Shaping a nanobody against a yeast SIS domain

The starting design is a 115-residue nanobody that sits on a mostly hydrophobic, helical patch of its target, the SIS domain of a putative glutamine--fructose-6-phosphate aminotransferase from Saccharomyces cerevisiae. All structures and outcomes here are model predictions, and none comes from an experiment.

Target: WLTELRRAKRIIMIASKASFHSCLAARPIFEELMEVPVNVELALDFVDRNCCIFRNDVCIFVSRSGETTDTINALNYCIKKEAVTIGVVNCSGSSISRFTHCGVHTNTGPEKGIATTKSYTSQYIALVMIALWMSEDLVS

Starting design: QLQLVESGGGLVQAGGSMRLSCAASRNFDIFLLGWHRQAPGKQRELVAKIFLGFTGYADSVKGRFTISRDNTKNTVYLQMNSLKVEDTAVYYCAALDTITVVYYWGQGTQVTVSS

The two are predicted to dock like this:
Amino acid sequence: WLTELRRAKRIIMIASKASFHSCLAARPIFEELMEVPVNVELALDFVDRNCCIFRNDVCIFVSRSGETTDTINALNYCIKKEAVTIGVVNCSGSSISRFTHCGVHTNTGPEKGIATTKSYTSQYIALVMIALWMSEDLVS
Amino acid sequence: QLQLVESGGGLVQAGGSMRLSCAASRNFDIFLLGWHRQAPGKQRELVAKIFLGFTGYADSVKGRFTISRDNTKNTVYLQMNSLKVEDTAVYYCAALDTITVVYYWGQGTQVTVSS
């Protein structure tokens, strides 16, 4: 998955409630590190608008519990569109953690290997770490 | 707002070791920290970066240089081993505020590697 992630032409962060605000806070630094457009979407609005998803899009789903219904619906939509998906969740056994291609756990570490088992104190920090990991060969 | 002061540079023979330090004027926990270098007649290049536990290195220094940080002293370090004449440059400490996306730079410290 790392090769596909580093070829991303656009990042779409999808969340609800407080997790949406974490995505907004991370958007500027994520754009700086990745040098691609970063969209932040409310999960319900994203599905309702039937948003276009392109081949090189990477969708990041941020949910504390990993069981937020609107965010799971948006994940299912992106999977049907064959987008590459990343989960940022607190609970390792959650739906979002199980059904994304790869992910990071806040306070417990990643499930599917973007990073080794690591614990991040906030969703914002996890998003910055994802950007650093995805952009490792881009910054000079 | 943030001031960075490098120290530890100087003259060293090829194959030797040197440690650079960069002291920050305040807490830098949310900053992406790095060391850059500029050799005479060349453009400034990234050498190493650190954010919390994440580290990254330029290919030219992998396995020889190590970046680390001490949050209690607000200090970032660059341990340089197996130094080569090609490592001769002014080394700059840099900090990127990950919230505001503002860069801060130190004044630089000269490292000279003699054969």
């Amino acid at each position: 998955w790392l090769t596909e992630l580093r070829r991303a032409k656009r990042i779409i962060m999808i969340a609800s409630k407080a997790s949406f605000h974490s995505c907004l806070a991370a958007r500027p630094i994520f754009e700086e590190l990745m040098e691609v457009p970063v969209n932040v979407e409310l999960a319900l609005d994203f599905v309702d608008r039937n948003c276009c998803i392109f081949r090189n899009d990477v969708c990041i789903f941020v949910s504390r519990s990993g069981e937020t219904t609107d965010t799971i619906n948006a994940l299912n939509y992106c999977i049907k569109k064959e987008a590459v998906t990343i989960g940022v969740v607190n609970c390792s056994g959650s739906s979002i953690s199980r059904f994304t291609h790869c992910g990071v756990h806040t306070n417990t570490g990643p499930e599917k290997g973007i990073a080794t088992t690591k614990s991040y104190t906030s969703q914002y920090i996890a998003l910055v770490m994802i950007a650093l990991w995805m952009s490792e060969d881009l910054v000079s | 707002q943030l001031q960075l002061v490098e120290s530890g540079g100087g003259l060293v023979q090829a194959g030797g070791s040197m440690r650079l330090s960069c002291a920050a004027s305040r807490n830098f926990d949310i900053f992406l920290l790095g060391w850059h270098r500029q050799a005479p007649g060349k453009q400034r290049e990234l050498v190493a970066k650190i954010f919390l536990g994440f580290t990254g290195y330029a290919d030219s220094v992998k396995g020889r240089f190590t970046i680390s940080r001490d949050n209690t002293k607000n200090t970032v370090y660059l341990q340089m081993n197996s130094l080569k004449v090609e490592d001769t440059a002014v080394y700059y400490c840099a900090a990127l505020d990950t919230i505001t996306v503002v860069y801060y730079w130190g004044q630089g410290t000269q490292v000279t590697v003699s054969s």

Numbering is sequential along each chain, with no antibody scheme. The binder's CDR2 lays F51, L52 and F54 across target I125, V128, M129, L132 and W133, while CDR1's L32 also meets target L132. In CDR3, L96, T98 and V101 gather around target I29. Binder T98 hydrogen-bonds to target Y124, and binder Y103 to target E32.

1. Q: What does I99F do in CDR3? A: It is predicted to be neutral. Isoleucine only grazes target Y124, whereas phenylalanine rests against it and makes a backbone hydrogen bond to it. The closer contact brings no evident advantage, so the starting sequence remains the working design.

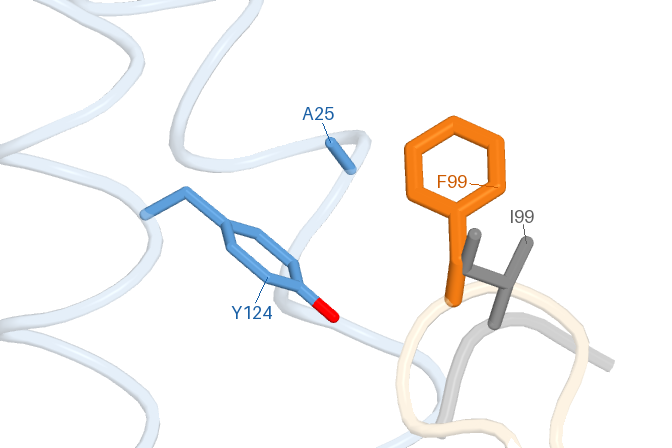
I99F near target A25 and Y124, with the old side chain gray, the new one orange and target residues blue. Each close-up shows one of several predicted models, with close polar atoms joined by dashes; the discussion ignores those that don't recur across predictions.

2. Q: How do F54D in CDR2 and T98I in CDR3 fare together? A: The variant underperforms in silico and is dropped. Aspartate keeps the ring's contact with target M129 but loses L132 and W133. Isoleucine adds packing against target Y124 and V128, yet gives up threonine's side-chain hydrogen bond. Either a charge on a greasy surface or the missing hydroxyl could be responsible.

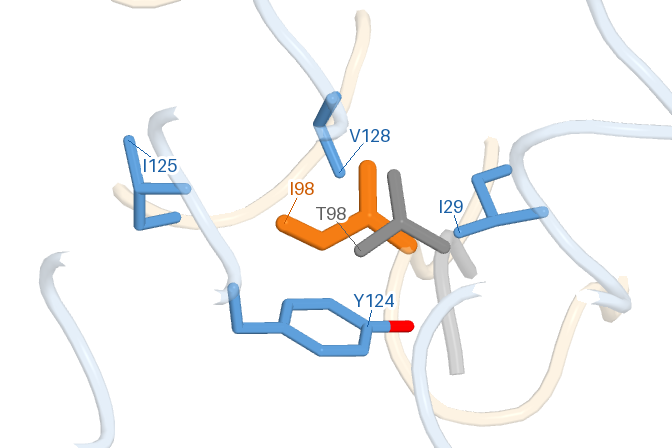
T98I among target I29, Y124, I125 and V128.

3. Q: What about F51M in CDR2 with V101L in CDR3? A: The pair is predicted to be strongly deleterious, and neither change is kept. F51 covers target V128, M129 and L132, while V101 fits against target P28, I29 and E32. The variant cannot be placed reliably on the target, so its contacts cannot tell us which change matters.

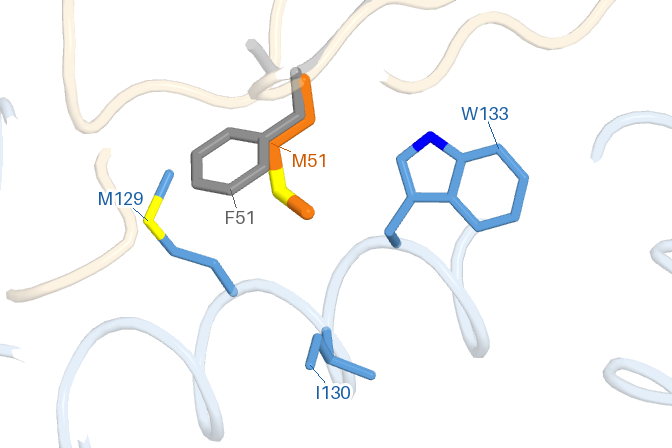
F51M near target M129, I130 and W133, with the old binder laid onto the new pose.

4. Q: What happens with T98M alone? A: It is expected to reduce affinity sharply, so T98 stays. Threonine touches target I29 and hydrogen-bonds to target Y124 through both backbone and side chain. Methionine is longer and has no hydroxyl, which may suit this site poorly, though there is no dependable model of the new complex to check.

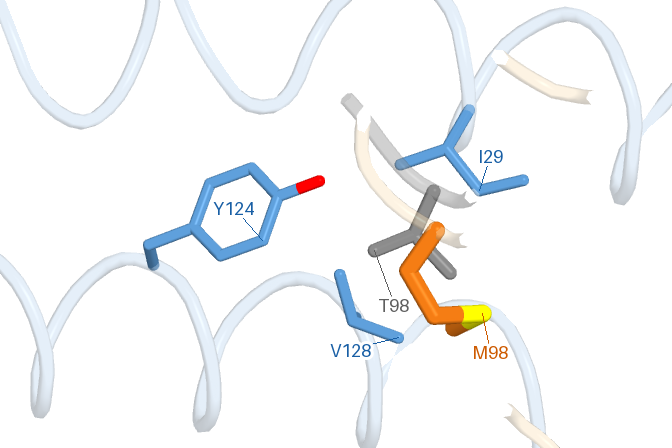
T98M beside target I29, Y124 and V128.

5. Q: How does CDR2 respond to G53D? A: The change is predicted to be beneficial and enters the working design. Glycine only brushes target M129, while aspartate forms a salt bridge with target K118. Pairing opposite charges beside the hydrophobic patch is a plausible source of the gain.

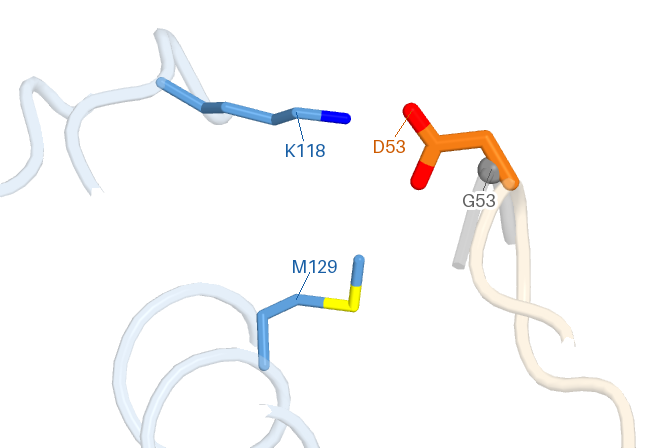
G53D with target K118 and M129.

6. Q: What comes of F51Y in CDR2 plus L96M in CDR3? A: They are predicted to be harmful together and are left behind. Tyrosine keeps target V128, M129 and L132, and methionine reaches target E32 as well as I29. Despite some new packing elsewhere, binder F54, V101 and Y103 stop packing against target W133, I29 and E32, respectively. The larger side chains may unsettle their neighbours.

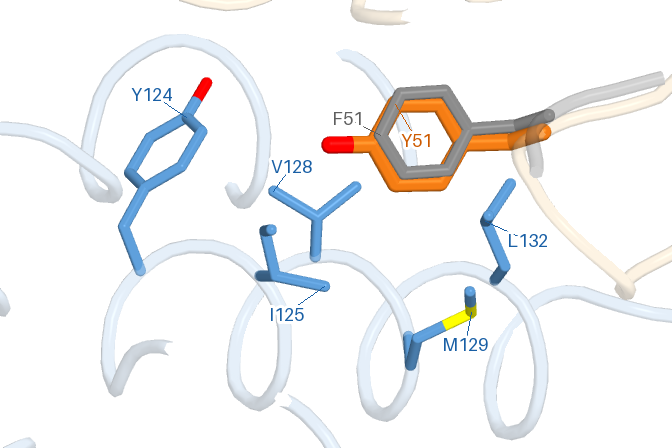
F51Y among target Y124, I125, V128, M129 and L132.

7. Q: What do L52V and F54Y do within CDR2? A: This variant outperforms the working design in silico and replaces it. Position 52 shifts its contact from target I125 to M129, while tyrosine retains the ring's contacts with target M129, L132 and W133. The loop may sit more comfortably, but neither change can be credited alone.

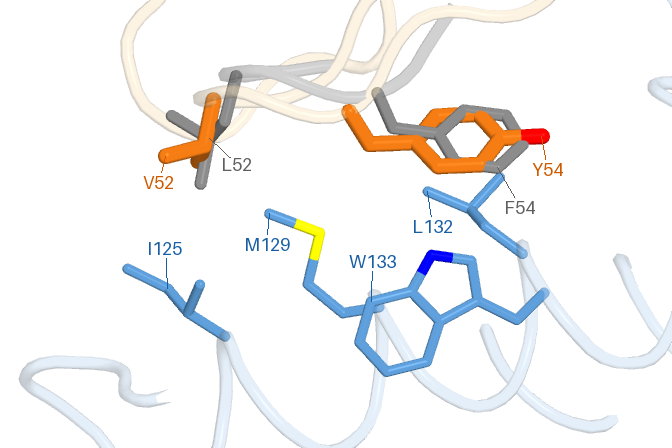
L52V and F54Y against target I125, M129, L132 and W133.

8. Q: How does CDR3 take T98D with V101I? A: The variant underperforms badly in silico and is discarded. Isoleucine meets the same target residues as valine. Aspartate keeps a side-chain hydrogen bond to target Y124, but the backbone bonds that binder positions 98 and 99 make to it in the working design disappear. Binder L96 also leaves target I29. A charge against this hydrophobic surface may distort the loop, though extra bulk at 101 could contribute.

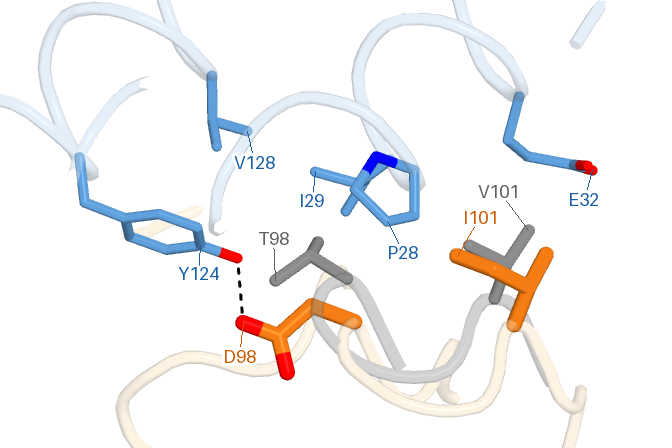
T98D and V101I with target P28, I29, E32, Y124 and V128.

9. Q: What follows from L32I in CDR1 and L96H in CDR3? A: The combination is expected to reduce affinity, so both leucines stay. Isoleucine adds target I29 and L33 to its L132 contact, histidine still meets target I29, and binder K49 gains a salt bridge to target D137. However, binder Y103 lets go of target E32, and binder I99 loses its backbone bond to target Y124. Those CDR3 losses may outweigh the gains.

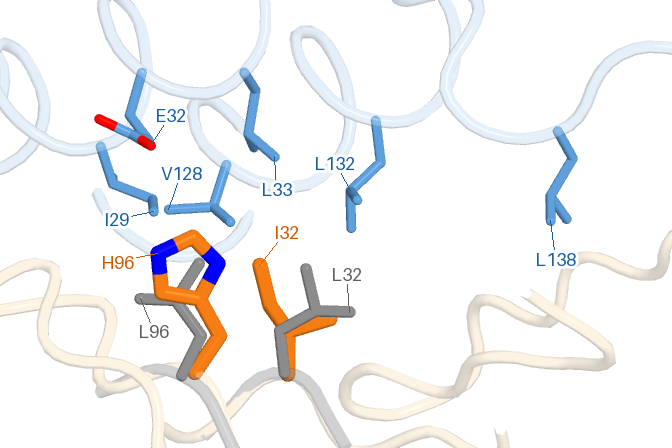
L32I and L96H near target I29, E32, L33 and L132.

10. Q: And G56A in CDR2 with Y103R in CDR3? A: The pair is predicted to be harmless but no improvement, and the working design is unchanged. Alanine lightly touches target E136, where glycine has no lasting contact. Arginine trades tyrosine's hydrogen bond and packing at target E32 for a salt bridge, perhaps a comparable way to engage that carboxylate.

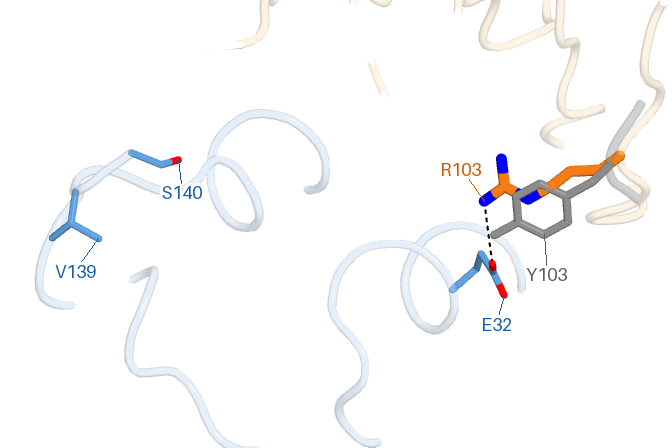
Y103R with target E32, V139 and S140.

11. Q: What is the effect of D53I in CDR2 with V101W in CDR3? A: It is predicted to be very harmful, and the variant, which has no trustworthy pose, is set aside. In the working design, D53 now only skims target Y120 and M129, whereas V101 packs against target P28, I29 and E32. Tryptophan may be too large there, but removing the aspartate could also matter.

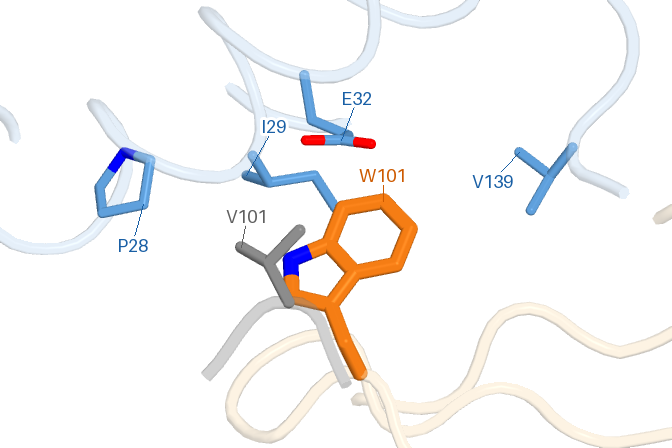
V101W near target P28, I29, E32 and V139.

12. Q: How do F51L in CDR2 and L96V in CDR3 perform? A: They underperform by a wide margin in silico and are not adopted. F51 by now also reaches target I125, which leucine misses while keeping target V128, M129 and L132. Valine scarcely reaches target I29, the partner of binder L96. Both smaller side chains probably leave the interface less well filled.

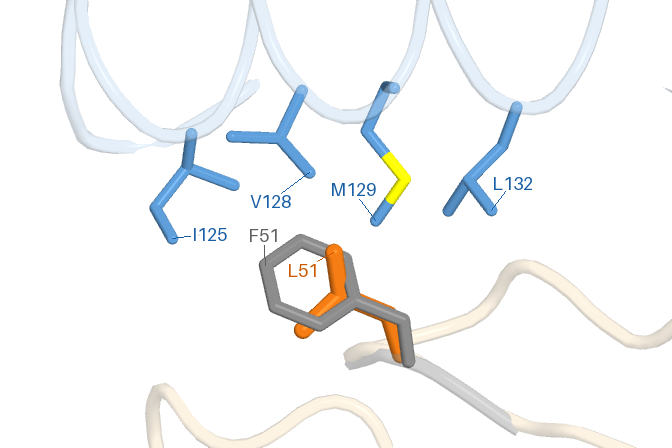
F51L over target I125, V128, M129 and L132.

13. Q: What does K49Y do in CDR2? A: It is predicted to be highly deleterious, so K49 stays. Lysine makes only glancing contact with target E136. Tyrosine lies against target V104, I125, A126 and M129, but with the nanobody in a different pose. Its contacts therefore belong to another, apparently poorer arrangement, and do not simply add to the old interface.

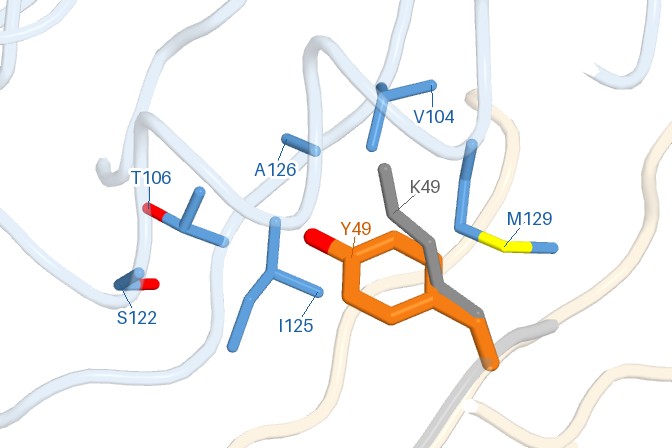
K49Y near target V104, I125, A126 and M129, with the old binder laid onto the new pose.

14. Q: What happens with F28V and I30L in CDR1? A: The pair is expected to enhance affinity and joins the working design. Position 28 has no persistent target contact before or after. Position 30 goes from having none to packing against target I125. Leucine's different branching may let it reach the hydrophobic patch, although an indirect effect of F28V remains possible.

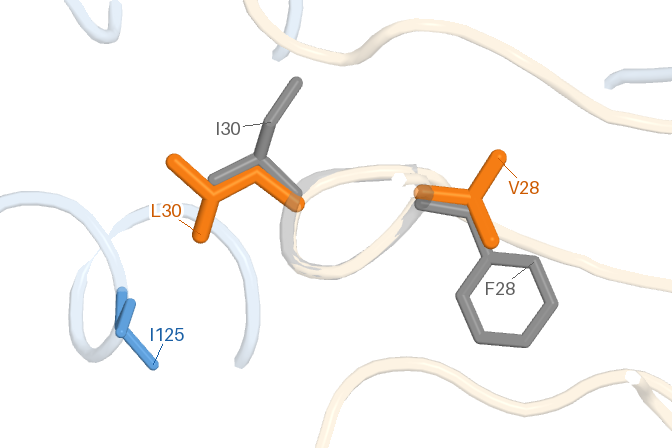
F28V and I30L with target I125.

The best design overall carries F28V, I30L, L52V, G53D and F54Y. It far outperforms the starting design in silico, and its interface is modelled with confidence.

Final design: QLQLVESGGGLVQAGGSMRLSCAASRNVDLFLLGWHRQAPGKQRELVAKIFVDYTGYADSVKGRFTISRDNTKNTVYLQMNSLKVEDTAVYYCAALDTITVVYYWGQGTQVTVSS

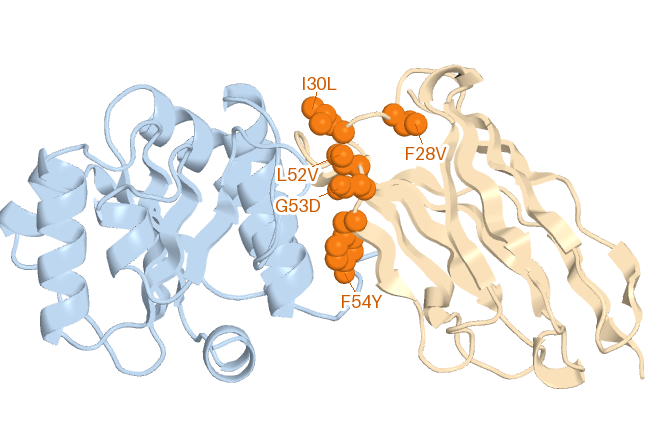
The final complex, with the target pale blue, the binder pale orange and side chains that differ from the start as orange spheres.

For this target, the predictions favor broad hydrophobic cover of I125, V128, M129, L132 and W133. The binder supplies it with phenylalanine at 51, an aromatic ring at 54, and aliphatic side chains at 30, 32 and 52. Aspartate is favored over glycine at binder position 53, although its salt bridge to target K118 does not persist in the final model.

In CDR3, they favor leucine at 96 and valine at 101 against target I29, with a small, uncharged threonine at 98 hydrogen-bonding to target Y124. Binder position 103 appears to need a polar partner for target E32, either tyrosine or possibly arginine.

The clearest changes to avoid are T98M and K49Y, each predicted to be very harmful alone. Paired changes also argue, less directly, against aspartate at binder positions 54 or 98, more bulk at 101, and replacing F51 or L96. Extra contacts alone do not ensure a predicted gain, especially when existing ones are lost along the way.